Designing a minibinder against a phosphoribosyltransferase domain-containing protein

The target is a phosphoribosyltransferase domain-containing protein from Erysipelotrichales.

Target sequence: MYSYHQRPQQNECLICHTPLLQQISLAHLLYTLPLCQKCLSQFHIIDIQTTFHHHPLRILYEYDDFFKSLLYQYKGLYDYALKDAFLCSYQSCFHIQYQDYIIAVAPSSFQENEKRGFAPMESIAYSFSSHVFTGLYKKEMYKQSDLSFAERKRVKDKIGIQNETVLKGKKVLIFDDVITSSSTLTTCLSLIEKCHPQKIELLVLSTKSFMTL

Starting binder: PPTKAEQAAEEQARPFLEALQEMGLSEAEKRAVMDELERELRELPIPDFNRPVYQFIRRGLFGESR

Here is the predicted structure of the unmutated complex.
Amino acid sequence: MYSYHQRPQQNECLICHTPLLQQISLAHLLYTLPLCQKCLSQFHIIDIQTTFHHHPLRILYEYDDFFKSLLYQYKGLYDYALKDAFLCSYQSCFHIQYQDYIIAVAPSSFQENEKRGFAPMESIAYSFSSHVFTGLYKKEMYKQSDLSFAERKRVKDKIGIQNETVLKGKKVLIFDDVITSSSTLTTCLSLIEKCHPQKIELLVLSTKSFMTL
Amino acid sequence: PPTKAEQAAEEQARPFLEALQEMGLSEAEKRAVMDELERELRELPIPDFNRPVYQFIRRGLFGESR
């Protein structure tokens, strides 16, 4: 079964654990939603469509207290089930929209992924695609929040790419959770551009900082 | 030709529509189902995707062609 086409049946909301079977509704039959309506509506959709270095960039959600808390629960408290919560209302749309794209997930910490037991962005990407590229990697273990501005400016020396020949001539979607500065995204974009893809787009769940709009 | 969003909406809605078509609903029951579906979809935060989904189901349930 393709994980990106259909989610497993879910008896409780992934976020608040309210029983979903007590909500026998047409919408739940139609969408097989893993979230109750209250939790689903807490995703404040901004869906900004803009450009980043001349490539389409889409930003889905406001970076509010709800989203911050949910992301921490997912990445920081290792709640793997939440991989299906972030895009549940977009999943079918994105599956069709990006069906001929390779989803290039932003680099993750190998040490944190080993400790966590899963790769957070890769796991979310599988909710809408089976064509996920994980060749972007961090060369050193470090937390972005611990870096000064000057250290963040050297991000290009901290991110590498491998197996990139699969990207040549392909449509590529760069996928990340939160933009905190443009340095990481610029470096990822530069590395992927060198692979000569047919097209590049960018998708992020949210942004902490003002981005050029 | 349908947009990518319309295509996605159709793929999402097809199993649901097929199930409704097999139920042998009266015209009054079809209208009641569509009224309730519209009410429920208004409360979901994906209006641009929900509209094509609703329209696909309505056309299929009442026998309308694209």

All structures and binding effects here are computed predictions, presumably reasonable but never measured.

1. The first variant is Q12V, and the predicted verdict is beneficial. In binder helix 1, Gln12 hydrogen-bonds to target Ser92 and the Leu30 backbone. Valine gives up both bonds but stays against target Tyr31 and Ser92 and adds Cys93, while binder Asp48 gains a salt bridge to target Arg58. A compact nonpolar side chain may suit this patch better than a flexible amide. This variant becomes the working design.

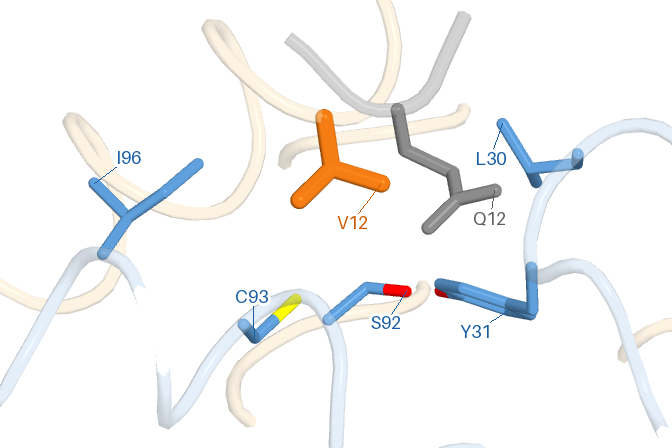
Q12V, with the old side chain in gray, the new one in orange, and target Leu30, Tyr31, Ser92 and Cys93 in blue. In every panel, a dashed line is a polar contact in that particular model; some don't hold up in repeat predictions, and the text doesn't count them.

2. F16L likely disfavors complex formation in the model. Phe16, in binder helix 1, covers target Leu26, Leu29 and Leu30, whereas leucine here reaches only Leu30. Binder Glu40 also loses its hydrogen bond to target Ser25. Thinner coverage of the leucine patch in this setting may explain the setback, and the substitution is dropped.

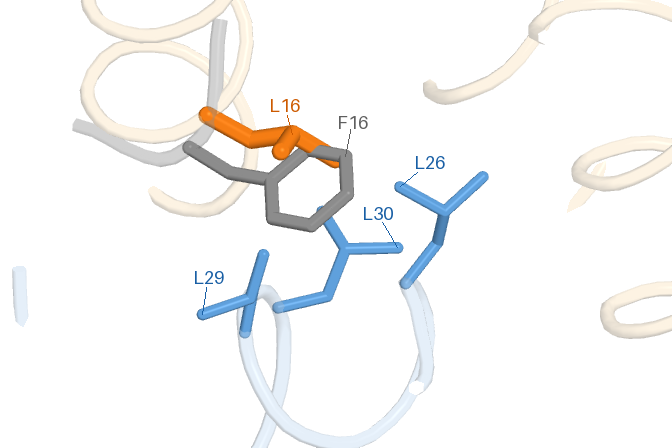
F16L beside target Leu26, Leu29 and Leu30.

3. For E11W, the predicted effect on binding is unfavorable. Glu11 in binder helix 1 rests against target Ile96, and tryptophan extends that contact to Tyr4, His5, Ser92 and His95. However, binder Ala8, Val12 and Ile46 lose target Gln97, Cys93 and Tyr90, respectively. The large ring apparently gains surface at the expense of the existing fit, so Glu11 stays.

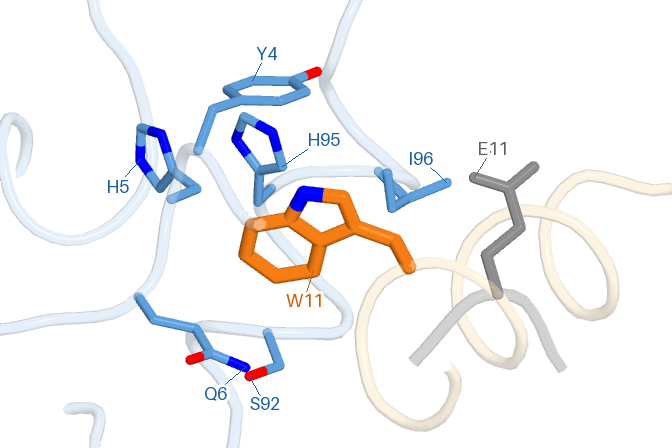
E11W with target Tyr4, His5, Ser92, His95 and Ile96.

4. The A8W variant is predicted to be detrimental. Ala8 in binder helix 1 sits against target Cys93, Ile96 and Gln97. Tryptophan instead meets Tyr4, His5, Ser92, His95 and Ile96 and hydrogen-bonds to the Ser92 backbone. The binder shifts, and its Asp48 loses the salt bridge to target Arg58. A small residue probably lets this helix seat properly, and alanine is retained.

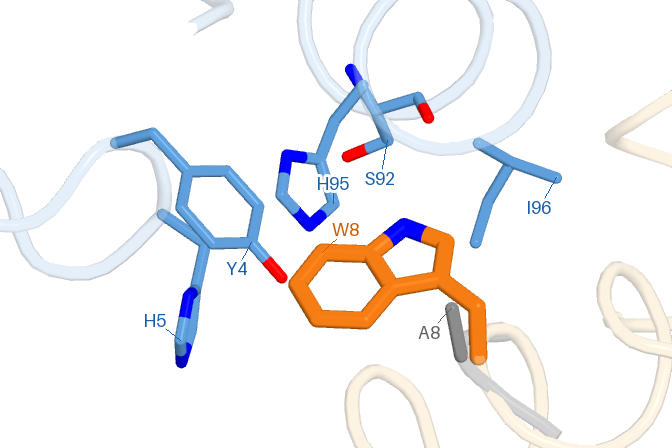
A8W near target Tyr4, His5, Ser92 and Ile96, with the old binder superimposed on the new pose.

5. Together, A5N, F16I and L37M are predicted to strongly disfavor complex formation. Beforehand, binder Ala5 only grazes target Gln97, Phe16 covers the leucine patch, and Leu37 in helix 2 touches target Leu26. The variant has no reliable docked structure, so its contacts cannot be read. Reshaping two residues that share target Leu26 may be costly, but no single substitution can be blamed. None is kept.

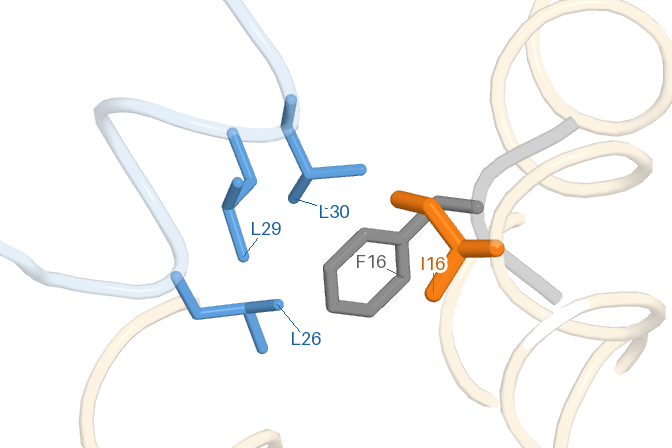
F16I with target Leu26, Leu29 and Leu30.

6. For V12I, F16L and F49Q, the computed effect on binding is strongly unfavorable. In the working design, binder Val12 and Phe16 cover the region around target Leu30 and Tyr31, while Phe49 in helix 3 lies against target Tyr90, Cys93 and Phe94. The variant cannot be placed with confidence. Glutamine may be a poor partner for that aromatic surface, though its effect is not isolated, and the set is discarded.

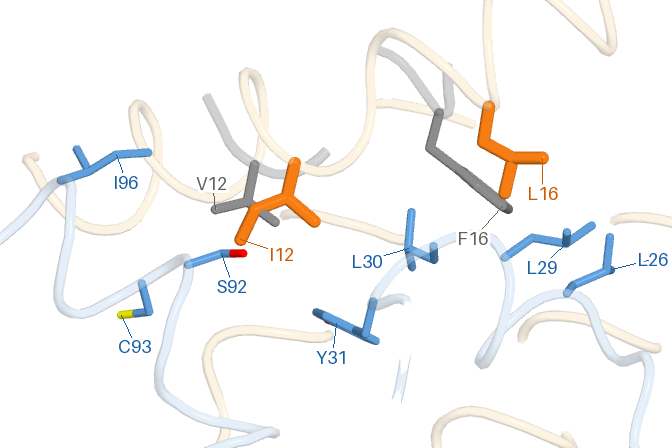
V12I and F16L with target Leu26, Leu29, Leu30, Tyr31 and Ser92.

7. The variant combining V12Q, V33I and I46N is predicted to be detrimental. Binder Gln12 recovers its original hydrogen bonds, and position 33 in helix 2 only brushes target Leu26 either way. In the binder loop, Ile46 contacts target Ile45, Ser89 and Tyr90, but asparagine keeps only Tyr90. The salt bridge to target Arg58 also disappears. The result agrees with the earlier preference for valine, although reduced loop packing may contribute. The working design stands.

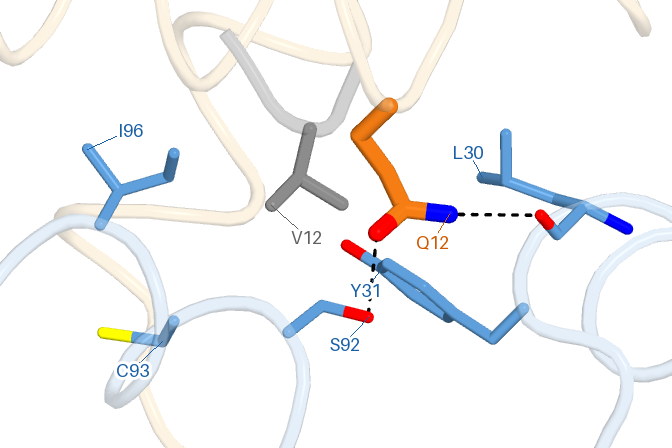
V12Q among target Leu30, Tyr31, Ser92 and Cys93.

8. E11P is expected to disfavor complex formation. Binder Glu11 touches target Ile96, whereas proline only skims target Met1, and binder Ala8 and Val12 lose target Gln97 and Cys93. Proline lacks the backbone amide hydrogen that a helix uses, so it may distort helix 1. It is not adopted.

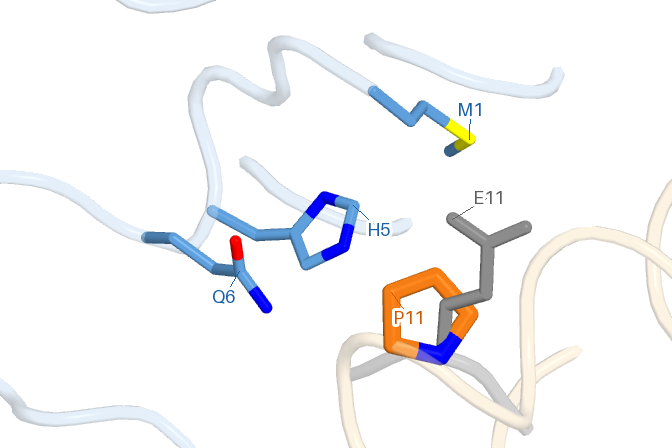
E11P near target Met1, His5 and Gln6, with the old binder superimposed on the new pose.

9. For F16L, A32D and D48E, the predicted effect on binding is strongly unfavorable. Binder Leu16 keeps target Leu29 and Leu30 but loses Leu26, and position 32 in helix 2 has no lasting target contact before or after. Asp48 in binder helix 3 hydrogen-bonds to target Gln49 and pairs with Arg58, whereas the longer glutamate makes only glancing contact with Arg58 and Gln97. Conserving a charge thus need not conserve a salt bridge, though the cost may be shared among the substitutions. All are dropped.

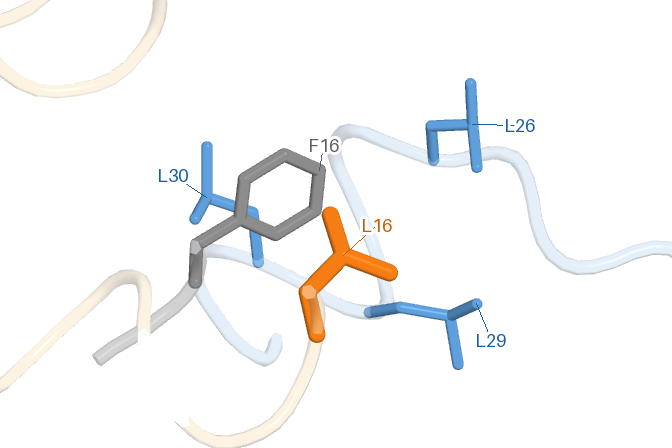
F16L against target Leu26, Leu29 and Leu30.

10. The E11S, E40Q and V53K variant receives a predicted verdict of highly detrimental. Glu40 in binder helix 2 normally hydrogen-bonds to target Ser25 and the backbone of Leu26 and Ala27, at the start of a helix, where negative charge is generally welcome. Binder Glu11 touches target Ile96, and Val53 in helix 3 touches target Leu30. No dependable pose remains. Neutralizing Glu40 and putting lysine beside a leucine are both plausible causes, and the set is rejected.

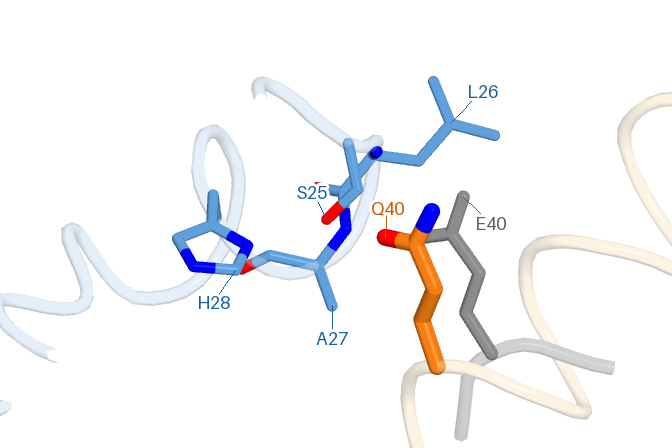
E40Q with target Ser25, Leu26, Ala27 and His28, the variant superimposed on the earlier pose.

11. L44A is predicted to strongly disfavor complex formation. Leu44 in the binder loop leans on target Leu40, and with alanine the model finds no convincing arrangement. So modest a contact hardly explains so large a loss; perhaps leucine also supports the shape of the loop. Leu44 stays.

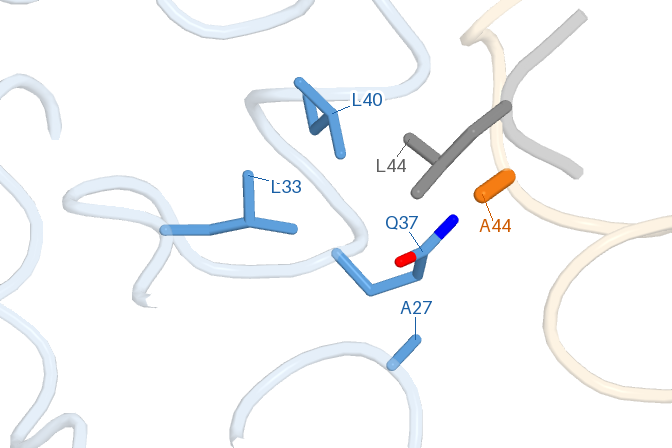
L44A with target Ala27, Leu33, Gln37 and Leu40.

12. For I46E, P52A and V53T, the computed effect on binding is favorable. Binder Glu46 gives up isoleucine's contacts with target Ile45 and Ser89, but lies along Tyr90 and Cys93 and forms a salt bridge with Arg58, despite the nearby target Asp47. Binder position 53 trades target Leu30 for packing and a hydrogen bond with Tyr31, while position 52 still makes no stable contact. Binder Leu41 also gains target Tyr31, and Pro45 gains target Ser89 and Tyr90, as helix 1 sheds some contacts. The new polar pairings may drive the gain, but neither is tested alone. All three substitutions enter the working design.

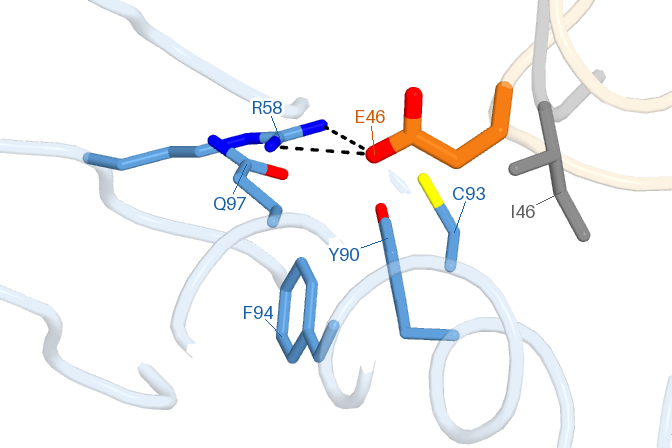
I46E with target Arg58, Tyr90 and Cys93, the old binder superimposed on the new pose.

13. The variant carrying E36W, E46W and N50L is predicted to be highly detrimental. It replaces binder Glu36, which rests on target Leu26 from helix 2, and removes both the charge that pairs with target Arg58 and the helix 3 amide that hydrogen-bonds to target Tyr31. Its placement is uncertain. Lost polar partners or excess bulk could be responsible, and nothing carries forward.

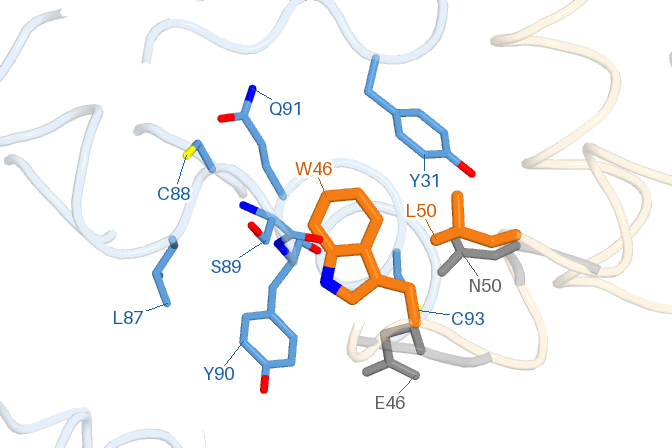
E46W and N50L near target Tyr31, Ser89, Tyr90 and Cys93, the variant superimposed on the earlier pose.

14. F16L, made in the current working design, is expected to favor complex formation. Binder Leu16 loses target Leu26 but holds Leu29 and Leu30. Binder Thr53 also gains target Leu30 as Ile57 leaves it. In variant 2, the same substitution kept only Leu30 and fared worse, so the intervening changes may position the smaller side chain better. Reaching both leucines is no guarantee, as variant 9 shows. Leu16 joins the working design.

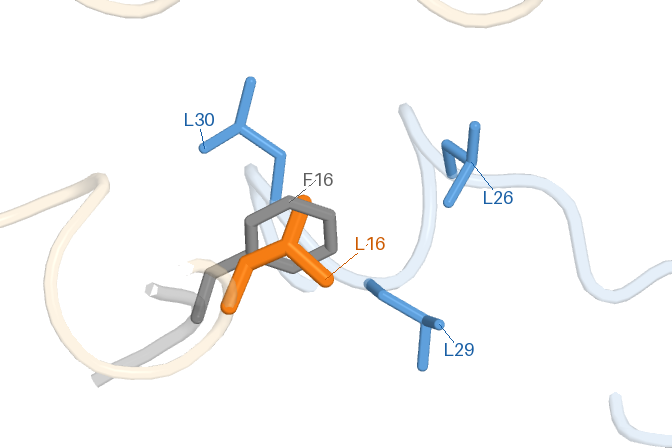
F16L alongside target Leu26, Leu29 and Leu30.

15. For L16R, the predicted effect on binding is strongly unfavorable. Binder Leu16 nestles against target Leu29 and Leu30, and arginine leaves no trustworthy model of the complex. The leucine patch presumably offers nothing to compensate for burying a charge, so leucine remains.

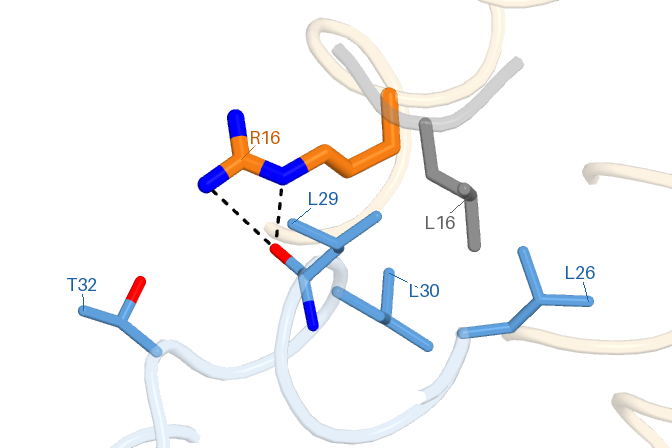
L16R with target Leu26, Leu29, Leu30 and Thr32.

16. The predicted verdict on the L41V variant is detrimental. Leu41 in binder helix 2 presses against target Tyr31, while valine scarcely reaches Ala27, Leu30 and Tyr31. Hydrophobic character seems insufficient without the necessary length, and Leu41 is kept.

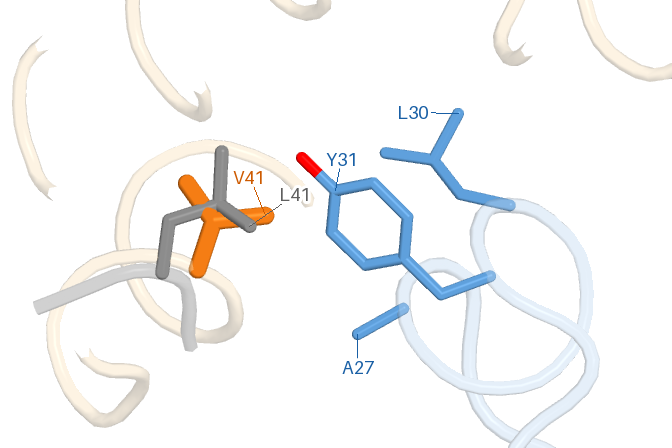
L41V with target Ala27, Leu30 and Tyr31.

17. Together, P45F, F49L and T53I are expected to strongly disfavor complex formation. Binder Pro45 had fitted against target Ile45, Ser89 and Tyr90, Phe49 against target Tyr31, Ser92 and Cys93, and Thr53 against target Leu30 and Tyr31. The variant has no well-defined binding mode. A bulkier loop, a missing aromatic ring and the loss of threonine's hydrogen bond could each contribute. The working design is unchanged.

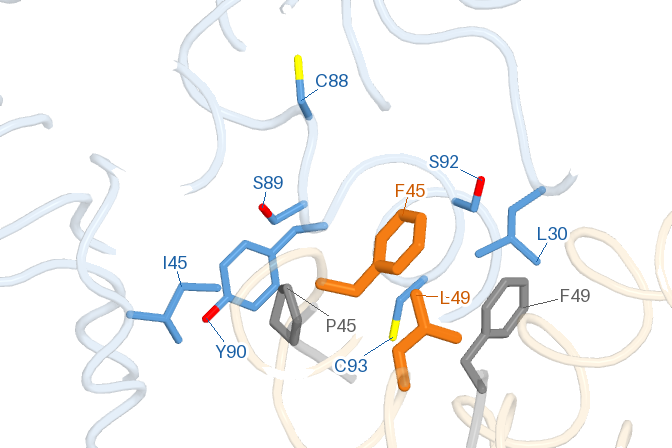
P45F and F49L with target Ile45, Ser89, Tyr90, Ser92 and Cys93.

The best design is variant 14, which carries Q12V, F16L, I46E, P52A and V53T. It is predicted to bind far better than the starting binder, with a confidently modelled interface.

Final binder: PPTKAEQAAEEVARPLLEALQEMGLSEAEKRAVMDELERELRELPEPDFNRATYQFIRRGLFGESR

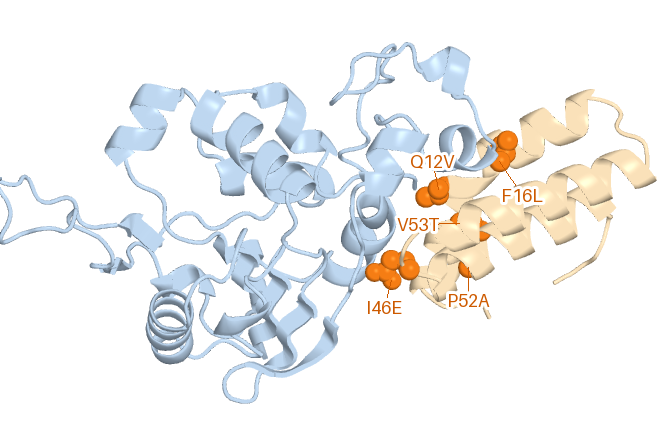
The final complex, with the target in pale blue, the binder in pale orange, and side chains that differ from the start as orange spheres.

The predictions favor nonpolar cover for target Leu26, Leu29, Leu30 and Tyr31, supplied by binder Val12, Leu16, Leu37, Leu41, Leu44 and Phe49. Binder positions 41 and 44 prefer leucine to the shorter residues tried, while the choice between leucine and phenylalanine at 16 depends on the surrounding design. Small Ala8 fits beside target Ile96, and Pro45 beside target Ser89 and Tyr90.

Around this core, the favored design has matched polar groups: binder Glu40 at the backbone of target Leu26 and Ala27, Glu46 at target Arg58, and Asn50 and Thr53 at target Tyr31. These positions, like 37, 45 and 49, were changed only in combinations, so their individual importance is inferred. The predictions argue against tryptophan at binder position 8 or 11, proline at 11, arginine at 16, and trimming the leucines at 41 and 44.